The target is the flavodoxin-like domain-containing protein from Arachnia propionica.

Target sequence: MSTLIIVESYFGNTLQIAHAIADALPNAKLQSFDEAPDAIPDDIDLLLLGAPTHETALPSPKSRHSAATRNSAGSTNRVQPPPQRGLAEWAKHATIPAGTRTITFDTSAGRFATMFGCAAKAAAKQLRTRGFQVERGPSFTVTAGDVLATGQQEQAAQWAASLLSKN

Starting binder sequence: MIEIEAKRHGSSQRVRIVYEGLTLSLYRLAGRYFLAIEGAEASPELLRKMAELAFYFMDMGRQPTPEEVEEARRILQ

Here is the predicted structure of the unmutated complex.
Amino acid sequence: MSTLIIVESYFGNTLQIAHAIADALPNAKLQSFDEAPDAIPDDIDLLLLGAPTHETALPSPKSRHSAATRNSAGSTNRVQPPPQRGLAEWAKHATIPAGTRTITFDTSAGRFATMFGCAAKAAAKQLRTRGFQVERGPSFTVTAGDVLATGQQEQAAQWAASLLSKN
Amino acid sequence: MIEIEAKRHGSSQRVRIVYEGLTLSLYRLAGRYFLAIEGAEASPELLRKMAELAFYFMDMGRQPTPEEVEEARRILQ
């Protein structure tokens, strides 16, 4: 089983989730959306697409700039280049083979993420509109301090392991 | 007691250092770095040393040997 995880992250929370998922899966690789191919290779069995939720939706150029501005003011990595694209931009031109199982996931503030919208739901809708079969996956909780809630990495690993038992 | 784990998943890396109830994890993706700290309170000096070790092991690009882990333990004392 070959798994590709493509992720964007601005405070590290979504990347921490992506690593917890990858630890639980055999032969999993992580990439940014800047590095990811537009055409997903047909030897990828499982495609996982992750983004943080910004204002109940996917990150946008404006919201990424806002996140980078806040992070730069308190970060030792101020010189890091901003990403050129995220999930929303990738999804406009991406192609996914019919044999590739595709699932979205996100990090979201508060326990009401699923009620008011989240990145995973928005990404799944965008790709479905383009004719791809995409499953909306879980939302993982971020606290007011921009860190993962307790236990979220373990829940991510458990969810990832459950994907193996369905096969 | 010290534990050090260095892992790579495609183009992303993580180094996790556990020392005296403190966990420091350094993540890298596409030239961007993120630091996560969890557990007991620690002096700024200890946190600085752990971060420096995390960057060192990330640049090494492989799991450290037992000898390298022991040397890291001595540095943190």

All structures and outcomes here are computed predictions, not measurements.

## Variant 1: Y27K/Y33F

Q: What happens when two binder tyrosines, on strands 3 and 4, change together in Y27K/Y33F?

A: The pair is predicted to weaken binding greatly. In the starting design, Y27 rests against target L15, Q16 and H19, and the backbone of Y33 hydrogen-bonds to target Q80. The variant cannot be placed reliably, so its contacts are unknown. Lysine may cover that helix poorly, but neither mutation is tested alone.

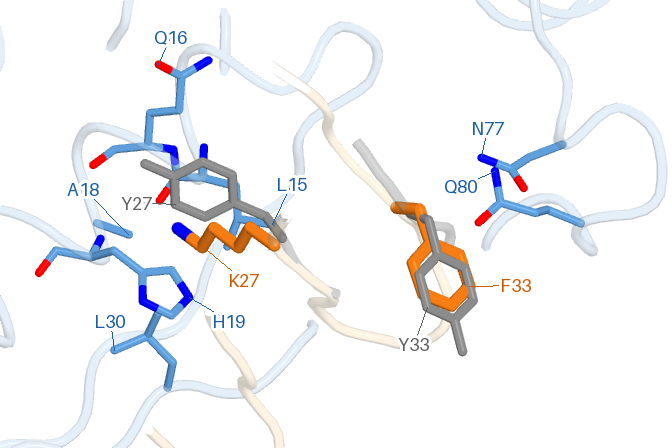
Y27K/Y33F overlaid on the earlier pose, with old side chains gray, new ones orange and target residues, including L15, Q16, H19 and Q80, blue. Dashes in these pictures mark polar contacts in a single prediction; the text goes by what most predictions agree on, which may be fewer bonds.

## Variant 2: F34K

Q: How does F34K, a lysine on binder strand 4, fare?

A: It is a far poorer predicted binder. F34 lies against the target loop from S9 to G12 and against L15. Lysine hydrogen-bonds to the backbone of target F11 but keeps only the packing with G12, and binder H9 loses touch with target H19. A thin, charged chain probably cannot replace the ring's broad surface.

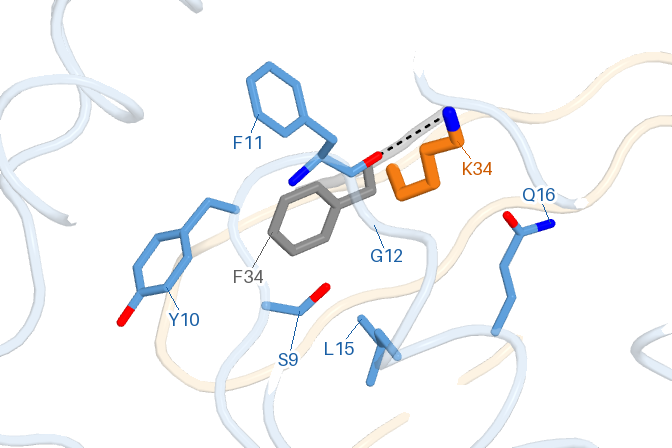
F34K beside target S9, Y10, F11, G12 and L15.

## Variant 3: R14I

Q: What does R14I do on binder strand 2?

A: Predicted binding weakens sharply. Both side chains touch target H19, but only arginine forms a salt bridge with target D23. Losing that charge pair is the likely cost, even though binder H9 gains packing against D23.

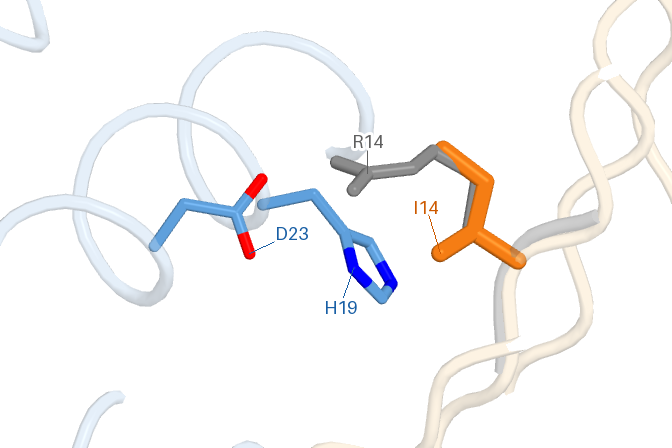
R14I with target H19 and D23.

## Variant 4: F34Y

Q: What if F34Y adds a hydroxyl to the ring on binder strand 4?

A: Predicted binding is about unchanged, and the starting design remains the incumbent. Tyrosine still covers target F11, G12 and L15, trading packing at S9 and Y10 for a hydrogen bond to the S9 backbone. Binder R32 also gains a salt bridge with target D34. Set beside F34K, this suggests that the aromatic ring is what matters.

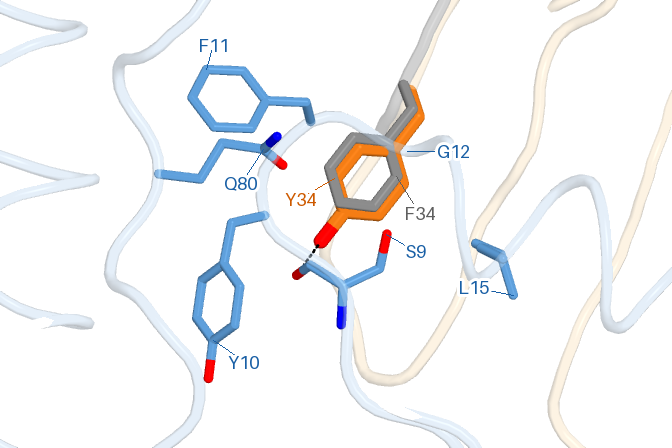
F34Y near target S9, F11, G12 and L15.

## Variant 5: K7E

Q: What follows from reversing a charge on binder strand 1 with K7E?

A: The mutation is predicted to weaken binding. K7 forms a salt bridge with target D23, whereas glutamate only grazes it, and binder H9 no longer packs against target H19. An acid near another acid is plausibly unfavorable.

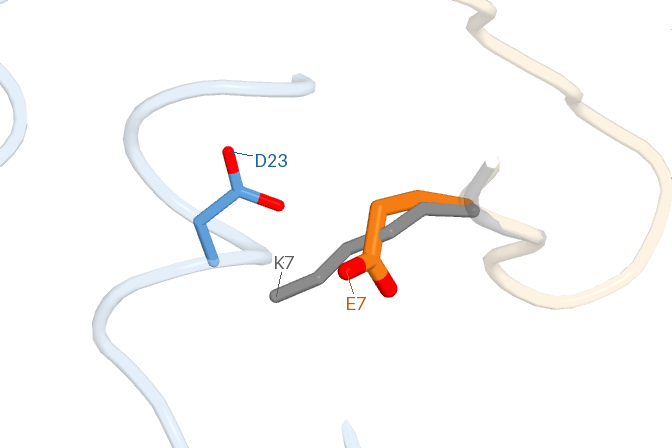
K7E and target D23.

## Variant 6: Y27T/L29S

Q: How do two small polar residues, Y27T/L29S, affect binder strand 3?

A: They make a much poorer predicted binder. Y27 and L29 both contact target L15, with Y27 also reaching Q16 and H19, and L29 reaching Q31 and S32. No dependable pose emerges for the variant. Shortening both probably strips away nonpolar cover for target L15, though their separate effects are unknown.

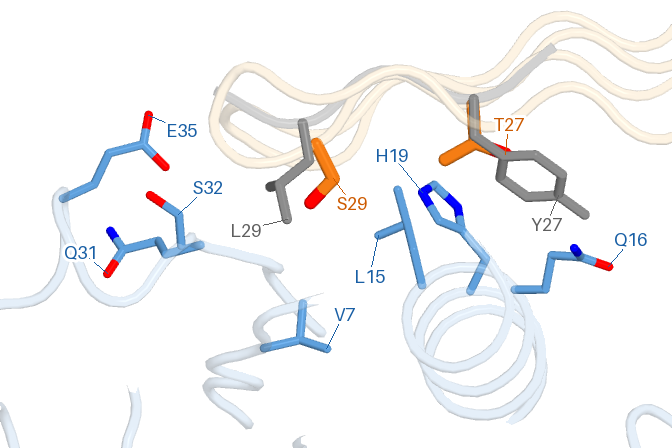
Y27T/L29S superimposed on the earlier pose, with target L15, Q16, H19, Q31 and S32.

## Variant 7: L29Y

Q: What about a larger residue on the same binder strand, L29Y?

A: This is predicted to weaken binding greatly. Leucine sits against target L15, Q31 and S32. Tyrosine gives up Q31 and reaches target V7, packing there and hydrogen-bonding to its backbone. Meanwhile binder S11 loses a hydrogen bond to target L30, and binder F34 loses contact with target S9. The extra bulk may unseat its neighbors.

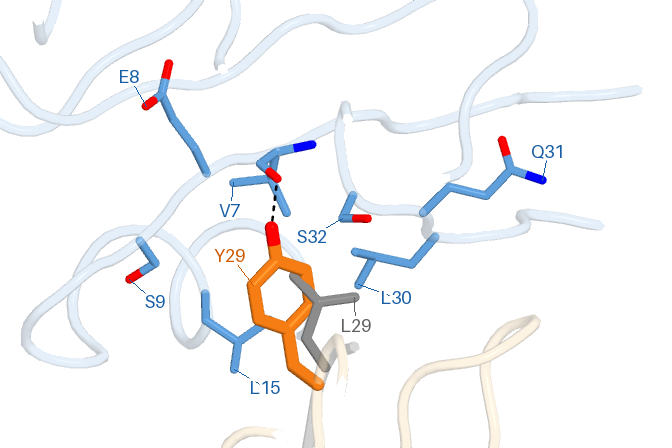
L29Y among target V7, L15, Q31 and S32.

## Variant 8: K7R/G10A

Q: What comes of K7R/G10A, on binder strand 1 and the following loop?

A: Predicted binding is far weaker. Arginine preserves the lysine's salt bridge with target D23. G10 only brushes target K29 and L30, while alanine packs against K29. These contacts do not explain the drop. The turn may need glycine's backbone freedom, but neither mutation is isolated.

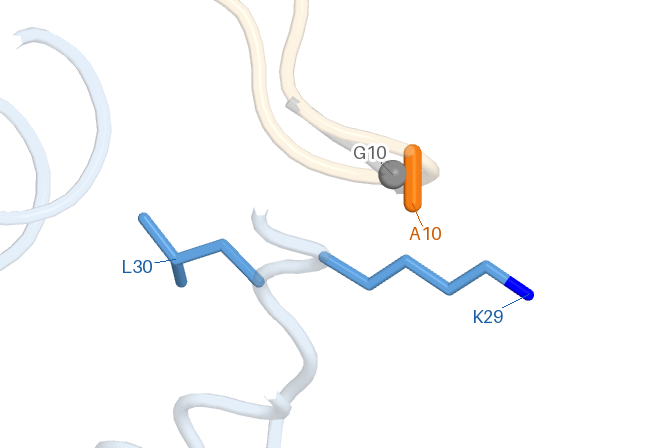
G10A next to target K29 and L30.

## Variant 9: H9Y/V18E

Q: How does H9Y/V18E, on binder strands 1 and 2, compare with the incumbent?

A: It is a better predicted binder and becomes the incumbent, carrying both mutations forward. Like histidine, Y9 packs against target H19, A22 and L30, hydrogen-bonds to D23 and pairs backbones with L30. It adds packing against D23, while binder K7 loses its salt bridge there. Binder position 18 has no stable target contact before or after. The larger ring may cover the target helix better, but the gain belongs to the pair.

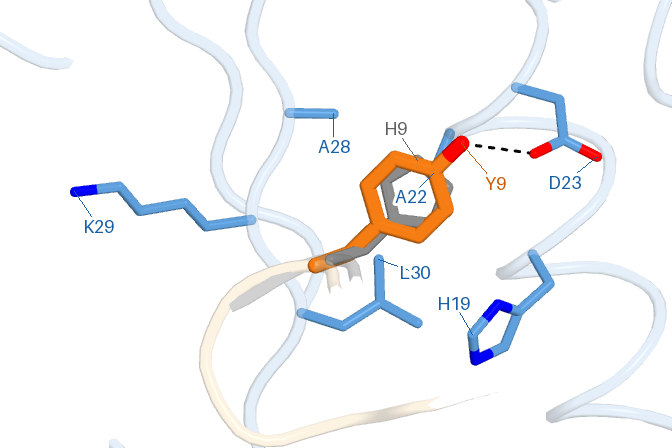
H9Y with target H19, A22, D23 and L30.

## Variant 10: S11R/L29Y

Q: What is the effect of S11R/L29Y, in the binder's first loop and strand 3?

A: The combination is predicted to weaken binding severely. In the incumbent, S11 hydrogen-bonds to target E35 and the L30 backbone, and L29 nestles among target V7, L15, Q31 and S32. The variant's placement is too uncertain to assign contacts. L29Y already fares badly alone, so this says little about S11R.

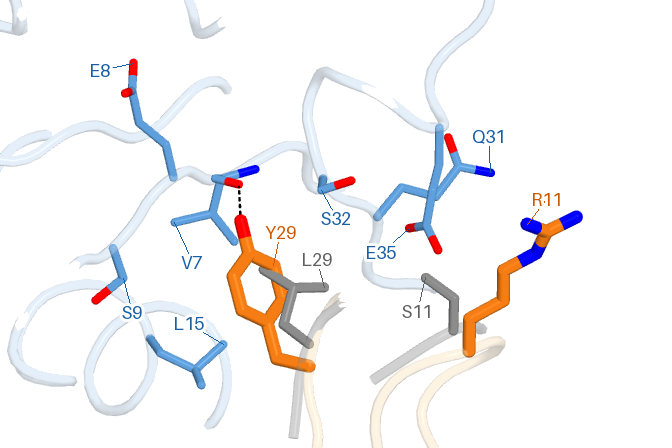
S11R/L29Y near target V7, L15, Q31, S32 and E35.

## Variant 11: Y9R/R32Y

Q: What if binder strands 1 and 4 exchange a tyrosine and an arginine, in Y9R/R32Y?

A: The result is a far poorer predicted binder. R9 keeps the contacts with target A22 and L30 and forms a salt bridge with D23, as binder K7 again does, but the ring's packing against H19 and D23 disappears. Y32 still touches target Q80 and P83, and packs against P81 where arginine hydrogen-bonds to its backbone. Either loss could matter, and the added salt bridges apparently do not compensate.

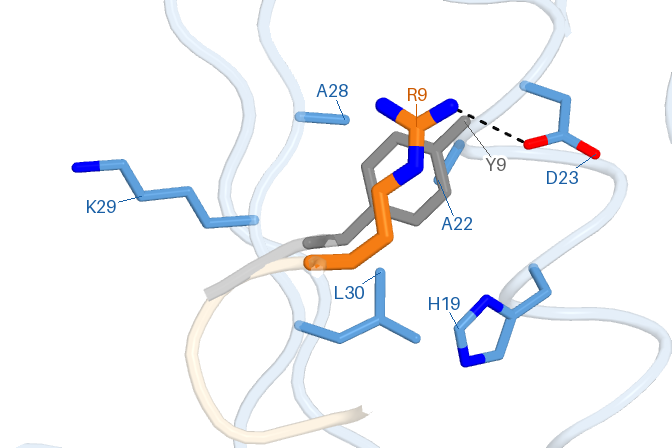
Y9R beside target H19, A22, D23 and L30.

## Variant 12: A30P

Q: How does A30P, in the loop between binder strands 3 and 4, turn out?

A: Predicted binding weakens greatly. Alanine skims target S32, while proline packs against target E35, which does not account for the decline. Proline restricts the backbone and may distort the turn between binder L29 and F34.

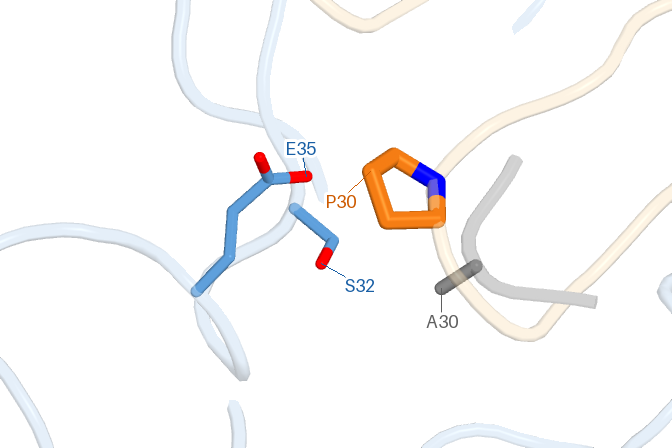
A30P with target S32 and E35.

## Variant 13: S11E/E38K

Q: What does S11E/E38K do, in the binder's first loop and strand 4?

A: It leaves predicted binding about level, so the incumbent stays. E11 retains the backbone pairing with target L30 but loses serine's other hydrogen bonds. It bonds to target Q31 and packs against Q31 and E35, close to the latter's like charge. E38 scarcely reaches target Q153, and K38 has no lasting contact. Gains and losses may cancel.

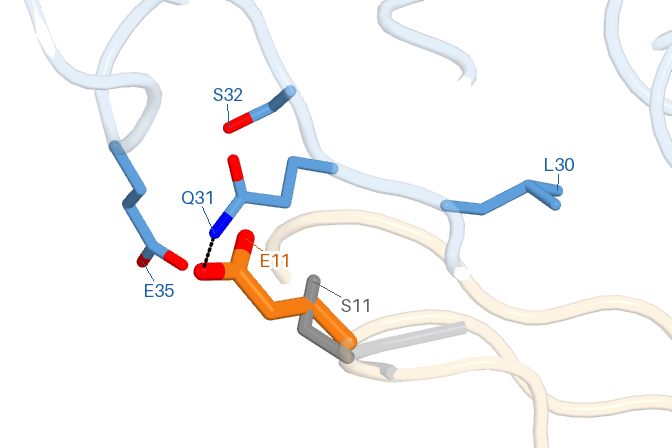
S11E near target L30, Q31, S32 and E35.

## Variant 14: Y33D

Q: What happens when Y33D puts an acid on binder strand 4?

A: The mutation is predicted to strengthen binding and joins the incumbent. Y33 has no consistent target contact in the H9Y/V18E design. Aspartate forms a salt bridge with target R78, and its backbone hydrogen-bonds to target Q80, as the starting design's does. The charge pair probably helps hold this target loop against the binder.

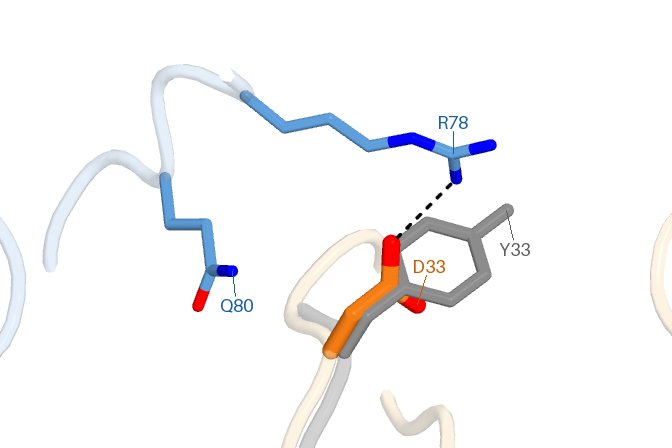
Y33D with target R78 and Q80.

## Variant 15: R14S

Q: How does shortening a side chain on binder strand 2, with R14S, play out?

A: It gives a poorer predicted binder. Arginine's salt bridge with target D23 is gone, and serine makes only glancing contact with target H19. Binder K7 regains its bridge to D23, seemingly an incomplete substitute. Together with R14I, this points to a need for a long, positive side chain.

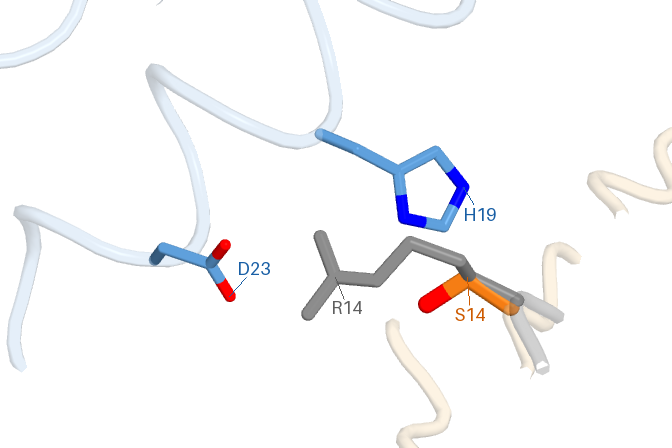
R14S beside target H19 and D23.

## Variant 16: S12A

Q: What if S12A removes a hydroxyl from binder strand 2?

A: Binding is predicted to weaken. Alanine still touches target L30 but cannot make serine's hydrogen bond to target H19. Binder Y9 also loses its packing against L30, and binder S11 loses one hydrogen bond to that residue's backbone. The hydroxyl may help position the whole hairpin.

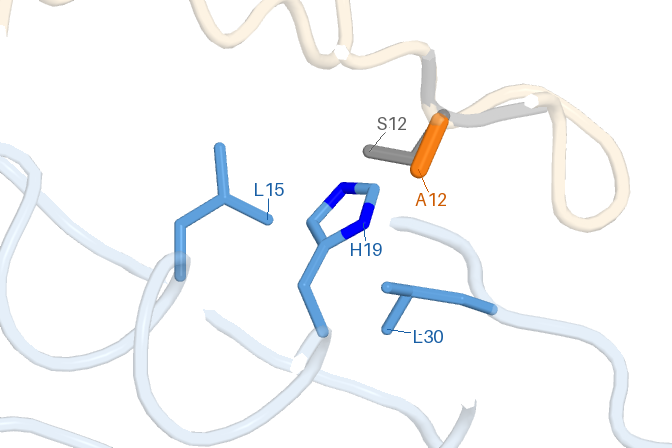
S12A among target L15, H19 and L30.

## Variant 17: I2V

Q: What does I2V do on binder strand 1?

A: Predicted binding is essentially the same, and the incumbent is retained. Neither residue makes a persistent target contact, so trimming one carbon probably leaves the interface undisturbed.

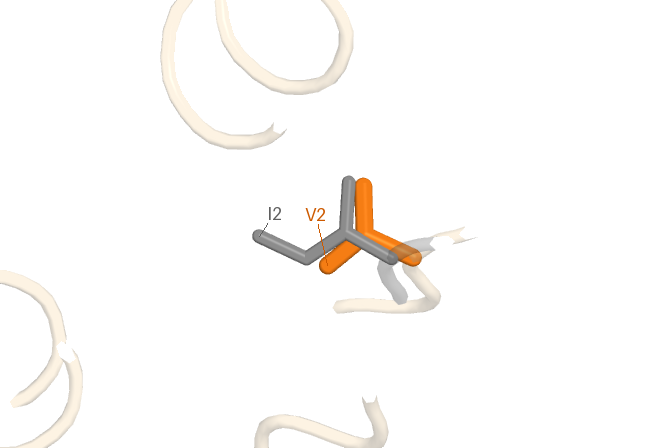
I2V, with no target residue near enough to draw.

## The resulting design

The best design overall is H9Y/V18E/Y33D, a better predicted binder than the start, with a confidently modelled interface.

Final sequence: MIEIEAKRYGSSQRVRIEYEGLTLSLYRLAGRDFLAIEGAEASPELLRKMAELAFYFMDMGRQPTPEEVEEARRILQ

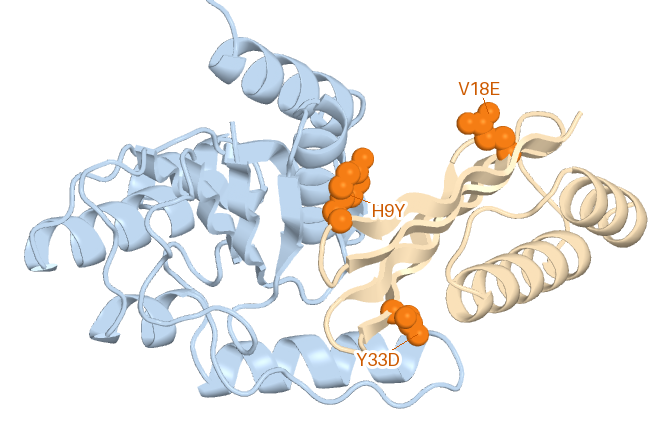
The final complex, with the target pale blue, the binder pale orange and side chains that differ from the start as orange spheres.

## What this target wants

Along the target helix bearing L15, H19 and D23, the predictions favor broad packing supported by specific polar contacts. Binder Y9 and Y27 supply aromatic surface, though both positions are only tested in paired mutations. Binder S12 offers a hydroxyl to target H19, and binder R14 a positive charge to target D23. Binder positions 9 and 11 also pair backbones with target L30.

Elsewhere, the predictions favor leucine over tyrosine at binder position 29, phenylalanine or tyrosine at 34 against the target's S9 to G12 loop, and aspartate at 33 facing target R78.

They disfavor an acid at binder position 7, lysine at 34, proline at 30, and removal of the hydroxyl at 12 or the charge at 14. Small polar residues at both 27 and 29 also fare poorly, as does the seemingly mild K7R/G10A. A new hydrogen bond or salt bridge is no assurance of stronger predicted binding when it comes at the cost of existing packing.